User: The target is an acyl dehydratase from Alphaproteobacteria.

Target sequence: MQSDRPLALGPFRLRVDPARAAAYAQETGGDGASVPLAYPAIWLAEPSLFSAVRDLCDQRDVVPVHESQSFSYDAPLVAGESYDLSVTMSSEETPPRLTMIGTVATPQGEPCARIETILRLVPRAGFGSAS

Starting antibody Fv, numbered sequentially along each chain: VH: EVQLVESGGGLVQPGGSLRLSCAASGFIISYFNMNWVRQAPGKGLEWVGQIANRFAGGTTHYAESVKGRFTISRDDSKNSLYLQMNSLKTEDTAVYYCAREPTRLVKLEWYWGQGTTVTVSS VL: DIVMTQTPLSLSVTPGQPASISCKSSQSLLNLLGLDMLNWVLQKPGQSPQRLIYEASARDSGVPDRFSGSGSGTDFTLKISRVEAEDVGVYYCMQDLGNITFGQGTKLEIK

The predicted pose of the binder on its target:
């Protein structure tokens, strides 16, 4: 009955790419003058980080399905600036979920933002004949 | 460069108190789970306790042998880790290491300080 | 707390020969993500400990491929395919599924 410790990933030094932030603002209907509040979701989806999720899901023969995502800000992100992203992953069985919590901080360690992503883990058999 | 420097060890009588410090440089201490591990003379490694990284809530956890007597704390402004040891016993005699826990996807290893010696003797 | 039991507690090996160390845990080390939370740590004489293997079988960066870890659940093994003089020290298995605990250590010496 002992709870598993969350797995820690990072910290990763990541830059808010001004061009990518502007493109994302257009796709989400933002004002174009500021970094969209959902911008850090791009970092959680990066192949270098999301590969850990994919590998674990393949090992368990499940597919991660996006269930929810939320953002909390203490300070806005600034285009062209770099931040440290720390990520923890924890899972539960009932229902099967993977929770990713990302914390964005300045290079000096001051928290700026928190991203929570919850992925429902669905048996791969329910998606047909996957390879 | 990464450094962990322990200090505050010394000779203390049973029942006494001692506070160990661990100064971190080259990384931000609050990003990592930090541990105290000890090694009695001629013996193996024994985990003492942990403080979780700031973003995991900074919770503390202790080995049963020290629970209620030892307290781990962190001062983010000084980039430092502490171990307050009360009600010391002769079996607490050891070299005490502070250690940074690694994380996944970043090629960081367990990083250990050089240790500080605590001797509990009459 | 999870009890970690190592065997043997001491090994004396001729250079170039293999070595094997067993570690058993009092409960399964599999977490809910399907990872075995078992590590192998080496403390060379006069040095601080260093991790060799994590997640039962993954080598840390810079660790020679003559070191390999295997096992799952409660039974784990560290193998050194060809022991070298620099491999001398005390080897610990260590679990980080819960509150960290170490095995008793296995002292490796050269004959």
């Amino acid at each position: 009955m002992q709870s598993d410790r969350p797995l820690a990933l990072g910290p990763f030094r990541l830059r808010v790419d001004p061009a990518r932030a502007a493109a994302y603002a257009q796709e989400t209907g933002g004002d174009g003058a500021s970094v969209p509040l959902a911008y850090p979701a791009i970092w959680l989806a990066e192949p270098s980080l999301f590969s850990a999720v994919r590998d674990l899901c393949d090992q368990r023969d499940v597919v991660p399905v996006h269930e929810s995502q939320s953002f909390s800000y203490d300070a806005p992100l600034v285009a062209g600036e770099s931040y440290d992203l720390s990520v923890t992953m924890s899972s539960e069985e009932t229902p099967p979920r993977l929770t990713m919590i990302g914390t964005v901080a300045t290079p000096q360690g001051e928290p700026c933002a928190r991203i929570e992503t919850i992925l429902r883990l669905v048996p791969r058999a329910g998606f047909g004949s996957a390879s | 460069e990464v450094q962990l420097v322990e200090s505050g060890g010394g000779l203390v009588q049973p029942g006494g108190s001692l506070r160990l410090s661990c100064a971190a440089s080259g990384f931000i201490i609050s990003y990592f789970n930090m541990n105290w591990v000890r090694q009695a003379p001629g013996k193996g490694l024994e985990w003492v306790g942990q403080i979780a990284n700031r973003f995991a809530g900074g919770t503390t956890h202790y080995a049963e042998s020290v629970k209620g007597r030892f307290t781990i704390s962190r001062d983010d402004s000084k980039n430092s880790l502490y171990l307050q040891m009360n009600s010391l016993k002769t079996e607490d005699t050891a070299v005490y290491y502070c250690a940074r826990e690694p994380t996944r996807l970043v090629k960081l290893e367990w990083y250990w300080g050089q240790g500080t010696t605590v001797t509990v003797s009459s | 707390d999870i009890v970690m039991t190592q065997t043997p507690l001491s090994l004396s090996v001729t250079p170039g020969q293999p070595a094997s160390i067993s570690c058993k845990s009092s409960q399964s080390l599999l977490n809910l993500l399907g990872l075995d939370m078992l590590n192998w740590v080496l403390q060379k004489p006069g040095q601080s400990p260093q991790r060799l293997i994590y997640e039962a079988s993954a080598r840390d960066s810079g660790v020679p491929d003559r070191f390999s870890g295997s096992g799952s659940g409660t039974d784990f093994t560290l193998k050194i395919s060809r022991v070298e003089a620099e491999d001398v020290g005390v080897y610990y298995c260590m679990q980080d599924l819960g509150n960290i605990t170490f095995g008793q250590g296995t002292k490796l010496e050269i004959k």

Advisor: All structures and binding effects here are model predictions, so experiments might show something different.

User: What does VH I28V/Y31R do?

Advisor: It is predicted to be tolerated, without gain, so the parent sequence stays. VH Val28 loses isoleucine's packing against target Gln108 and Gly109. VH Arg31 trades tyrosine's contacts around target Pro11 and Asp84 for hydrogen bonds to Ser86 and nearby backbone, which may compensate.

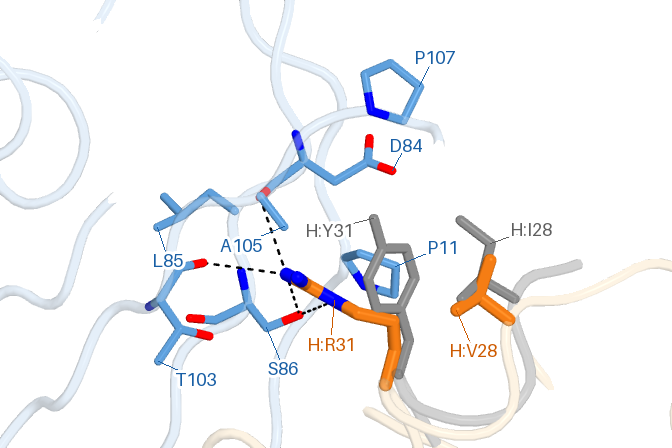
VH I28V/Y31R near target Asp84, Ser86 and Pro107, with old side chains gray, new ones orange and target residues blue. In every panel, a dashed line is a polar contact in that particular model; only those that persist from model to model count as bonds in the text.

User: What about VH F32Y/N33H with VL L33V?

Advisor: This candidate is predicted to impair binding severely. In the parent sequence, VH Phe32 meets target Pro11, and VL Leu33 lies against target Leu7 and Leu56. Valine may fall short of that hydrophobic patch, but no reliable complex emerges to show which edit matters.

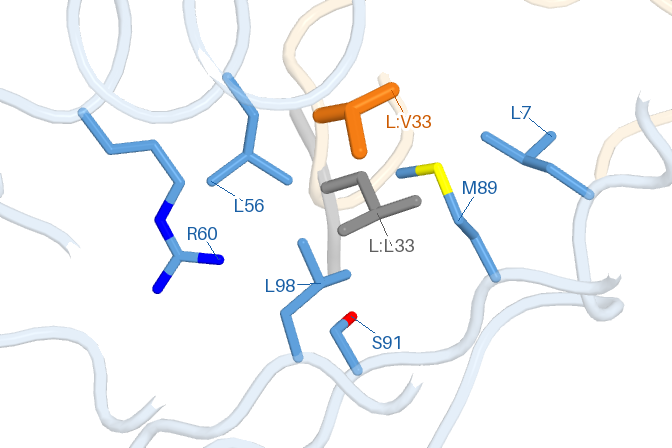
VL L33V beside target Leu7, Leu56 and Ser91.

User: And VH Y31H/T103R?

Advisor: Expect sharply reduced affinity, with no dependable binding mode. VH Tyr31 hydrogen-bonds to target Asp84, while VH Thr103 fits against target Ala8 and Leu9 and bonds to the Gly10 backbone. Arginine may be too long there, though histidine could also contribute.

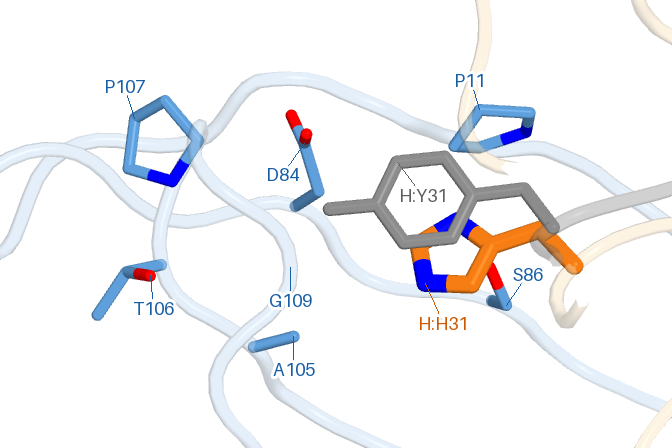
VH Y31H near target Pro11, Asp84 and Thr106.

User: How does VL D96G/G98R fare?

Advisor: It is predicted to improve binding and becomes the parent sequence. Where glycine only grazed target Arg5, VL Arg98 reaches along target Gln2 and Ser3, bonds to the Gln2 backbone and forms a salt bridge with Asp4. VL Gly96 keeps the bond to target Arg5, which needs only backbone. The new charge pairing plausibly helps.

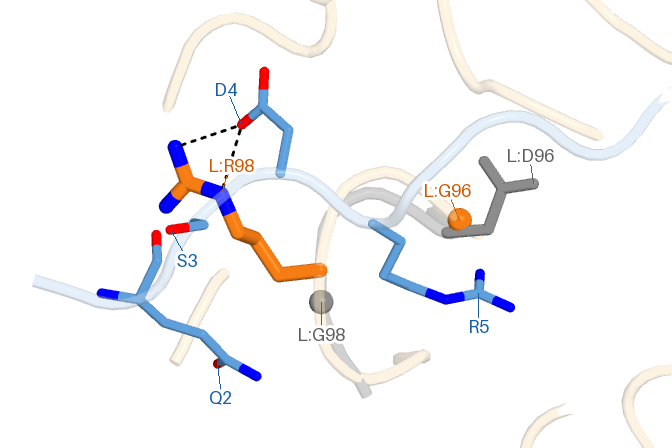
VL D96G/G98R along target Gln2 through Arg5.

User: What happens with VH R54M and VL I100D?

Advisor: The pair is predicted to be highly damaging. VH Arg54 had rested against target Pro111, and VL Ile100 against target Arg5. Aspartate might seem a good partner for arginine, but burying a charge can be costly. Without a trustworthy structure, the cause stays open.

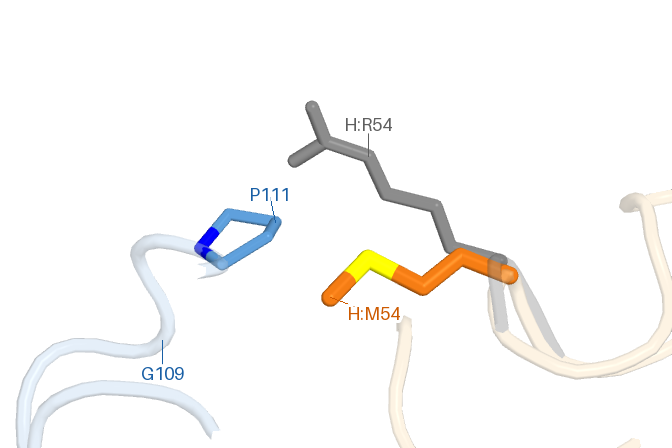
VH R54M beside target Gly109 and Pro111.

User: And VH I28H/Q50D with VL N99Y?

Advisor: These edits are expected to reduce affinity greatly, leaving the antibody's placement uncertain. VH Ile28 had touched target Gln108, while VH Gln50 and VL Asn99 only skimmed target Arg5. Such light contacts do not explain the loss.

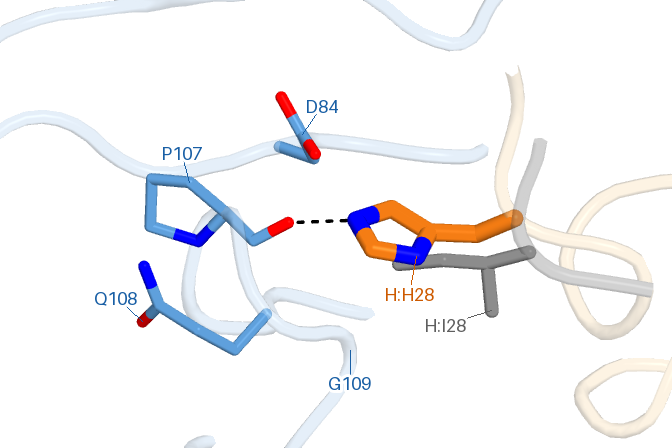
VH I28H near target Pro107, Gln108 and Gly109.

User: What does VH E101D/T103Y/L105N do?

Advisor: It is predicted to impair binding badly, and no convincing complex forms. Shortening VH Glu101 could strain its salt bridge with target Arg5, tyrosine could crowd the target backbone near Gly10, and polar asparagine replaces a leucine lying against target Leu9, Phe12 and Leu49.

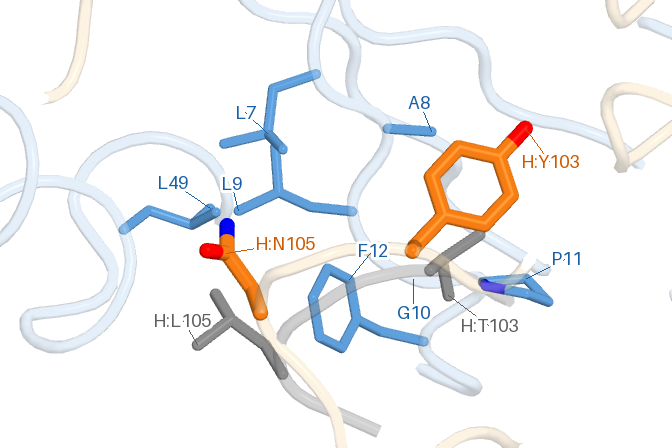
VH T103Y/L105N overlaid on the parent sequence's pose, near target Leu9, Gly10 and Phe12.

User: How about VL L97Q/R98Y?

Advisor: A large reduction in affinity is expected, with no settled structure. Tyrosine cannot keep VL Arg98's salt bridge to target Asp4. Glutamine could also disturb the backbone pairing between VL Leu97 and target Arg5.

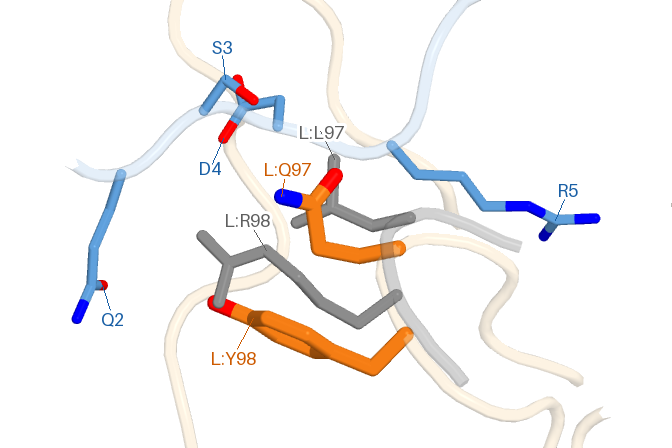
VL L97Q/R98Y beside target Gln2, Asp4 and Arg5.

User: And VH Y31N/L105S?

Advisor: This candidate is predicted to be damaging. VH Asn31 holds none of tyrosine's contacts, whereas VH Ser105 still meets target Leu9 and Phe12, losing Leu49 but bonding to the Gly10 backbone. That suggests the missing tyrosine matters, although VH contacts with target Pro111 also disappear.

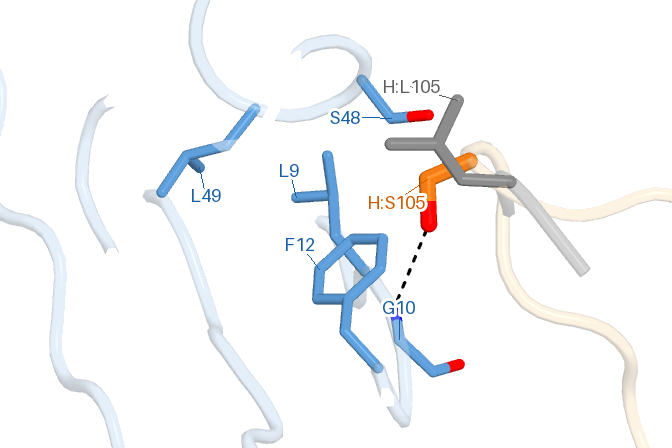
VH L105S near target Leu9, Gly10 and Phe12.

User: What comes of VH L105F with VL L32D?

Advisor: They are expected to enhance affinity, and both enter the parent sequence. VH Phe105 keeps target Leu9 and exchanges Phe12 and Leu49 for Ala52 on a helix. VL Asp32 leaves target Glu93 and adds a hydrogen bond from its backbone to target Ser91, while VL Gly34 bonds to target Gln59. These gains may outweigh placing aspartate near the similarly charged target Asp4.

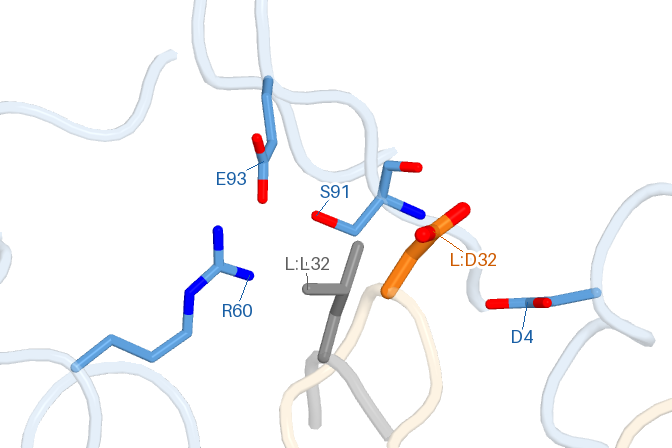
VL L32D among target Asp4, Arg60, Ser91 and Glu93.

User: What about VH F55T/K107N with VL G96D?

Advisor: This combination is predicted to improve binding greatly, and all three edits carry forward. VH Phe55 had touched target Ser86, Thr103 and Pro111. Threonine instead lies along the target strands at Ser86 to Thr88 and Ile101 to Thr103, hydrogen-bonding to that last residue. A small polar side chain may let the loop sit closer to this hydroxyl-rich surface. VH Asn107 also bonds to the target Gly10 backbone, where lysine had no lasting contact, so the credit cannot be assigned. VL Asp96 returns with the same backbone bond.

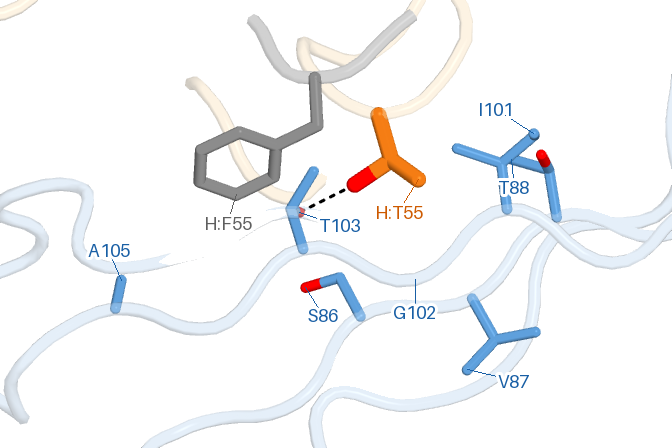
VH F55T against target Ser86, Thr88, Ile101 and Thr103.

User: And VH T103Q with VL D32Y/N99Y?

Advisor: The set is predicted to be severely damaging and gives no credible complex. Glutamine may spoil VH Thr103's close fit against target Ala8 to Gly10. The VL tyrosines also add bulk near target Asp4 and Arg5.

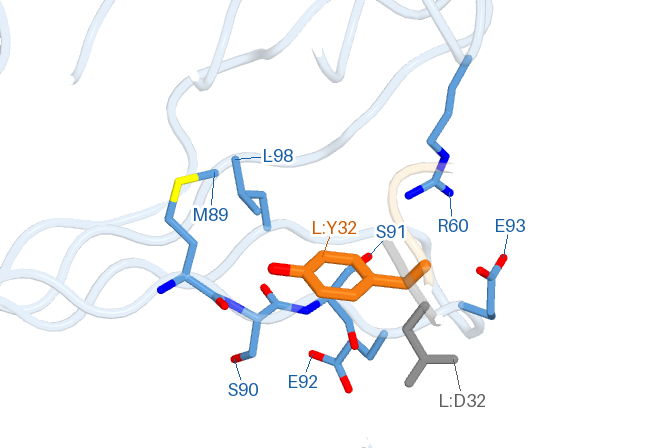
VL D32Y overlaid on the parent sequence's pose, near target Arg60, Met89 and Ser91.

User: What about VL D32Y with VH F105Y?

Advisor: Predicted binding is essentially unchanged, and the parent sequence stays. VH Tyr105 keeps the ring's packing and adds a hydrogen bond to target Asp55. VL Tyr32 exchanges bonds to target Arg60 and Ser91 for contacts with Leu56 and Met89. Its acceptance here suggests that the previous loss owes more to VH T103Q or VL N99Y.

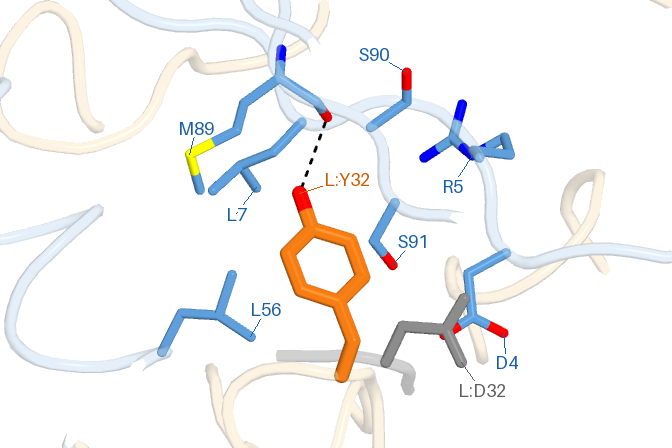
VL D32Y near target Leu56, Met89 and Ser91, with the old binder overlaid on the new pose.

User: How does VH Y31F/T55S/F105G compare?

Advisor: It is expected to reduce affinity. VH Gly105 gives up the packing against target Leu9, Ser48 and Ala52, and VH Phe31 loses hydrogen bonds to target Asp84 and Thr106. VH Ser55 remains well bonded to the strands, making it a less likely cause.

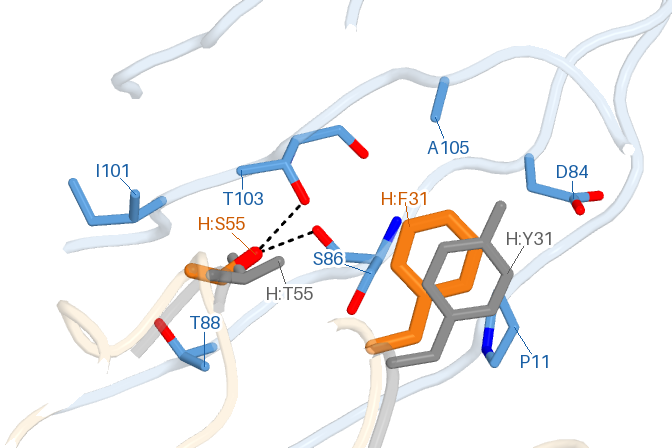
VH Y31F/T55S near target Asp84, Ser86, Thr88 and Thr103.

User: And VH T103W/N107W?

Advisor: Binding is predicted to be heavily impaired, with no reliable arrangement of the partners. Both replaced residues are small and hydrogen-bond to the target Gly10 backbone. Two tryptophans probably cannot fit that space.

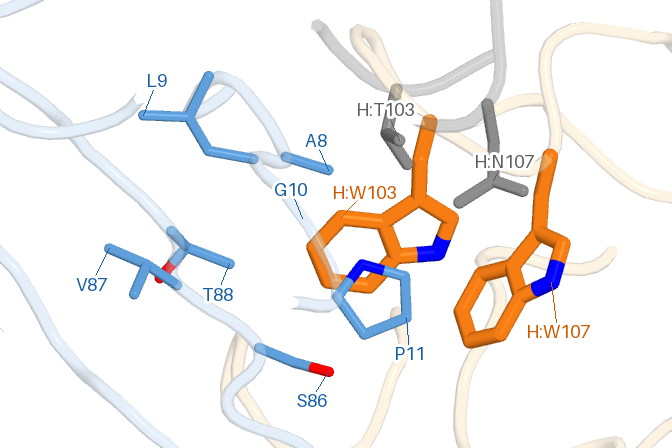
VH T103W/N107W near target Ala8 through Pro11.

User: What does VH I28T/Y31F with VL D32F do?

Advisor: It is predicted to impair binding. VH Thr28 loses touch with the target, and VH Phe31 again lacks tyrosine's hydrogen bonds. VL Phe32 gains hydrophobic contacts with target Leu7, Met89 and Leu98 but drops bonds to Asp4 and Ser91. The added packing apparently cannot cover these losses.

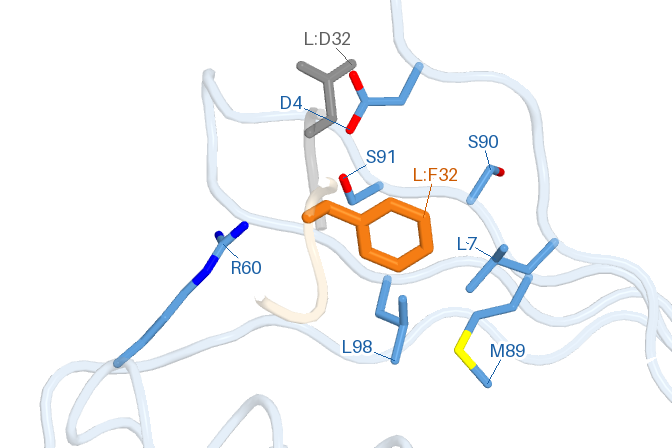
VL D32F among target Leu7, Met89 and Leu98.

User: And VH R54K with VL L35F/R98V?

Advisor: Reduced affinity is expected. VL Val98 still touches target Gln2 but loses the Asp4 salt bridge. VH Lys54 keeps arginine's charge without its bond to the target Gly109 backbone, and VL Phe35 merely brushes target Gln59.

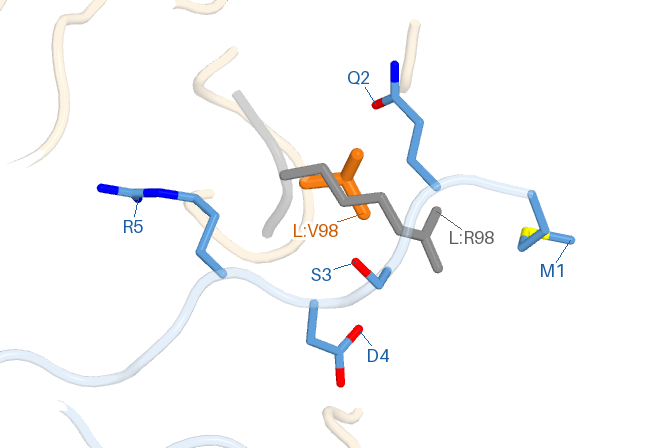
VL R98V beside target Gln2, Ser3 and Asp4.

User: Which candidate is best overall?

Advisor: The one carrying VH F55T/L105F/K107N and VL L32D/G98R relative to the start. It is predicted to bind far better, with a confidently modelled interface.

Its sequence: VH: EVQLVESGGGLVQPGGSLRLSCAASGFIISYFNMNWVRQAPGKGLEWVGQIANRTAGGTTHYAESVKGRFTISRDDSKNSLYLQMNSLKTEDTAVYYCAREPTRFVNLEWYWGQGTTVTVSS VL: DIVMTQTPLSLSVTPGQPASISCKSSQSLLNDLGLDMLNWVLQKPGQSPQRLIYEASARDSGVPDRFSGSGSGTDFTLKISRVEAEDVGVYYCMQDLRNITFGQGTKLEIK

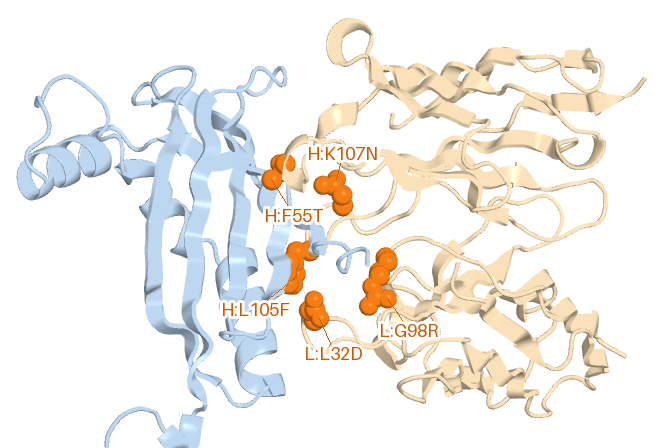
The final complex, with the target pale blue, the binder pale orange and side chains that differ from the start as orange spheres.

User: What does this target want from a binder?

Advisor: The edits come in groups, so preferences at single positions are inferences. Along the target's N-terminal stretch, the predictions favor complementary charges, with VL Arg98 facing target Asp4 and VH Glu101 facing target Arg5. They also favor compact hydrogen-bonding residues, VH Thr103 and Asn107, beside target Gly10.

On the target's strands, they favor a small hydroxyl side chain at VH 55 and tyrosine at VH 31, which supplies both packing and hydrogen bonds. The hydrophobic patches suit an aromatic ring at VH 105 and leucine at VL 33. VL 32 bonds largely through its backbone and accepts aspartate or, in one combination, tyrosine.

Above all, avoid enlarging VH Thr103, since every candidate that does so is predicted to fare far worse. The predictions also disfavor removing the positive charge at VL 98, shrinking VH 105, or giving up VH Tyr31's hydrogen bonds without replacing them.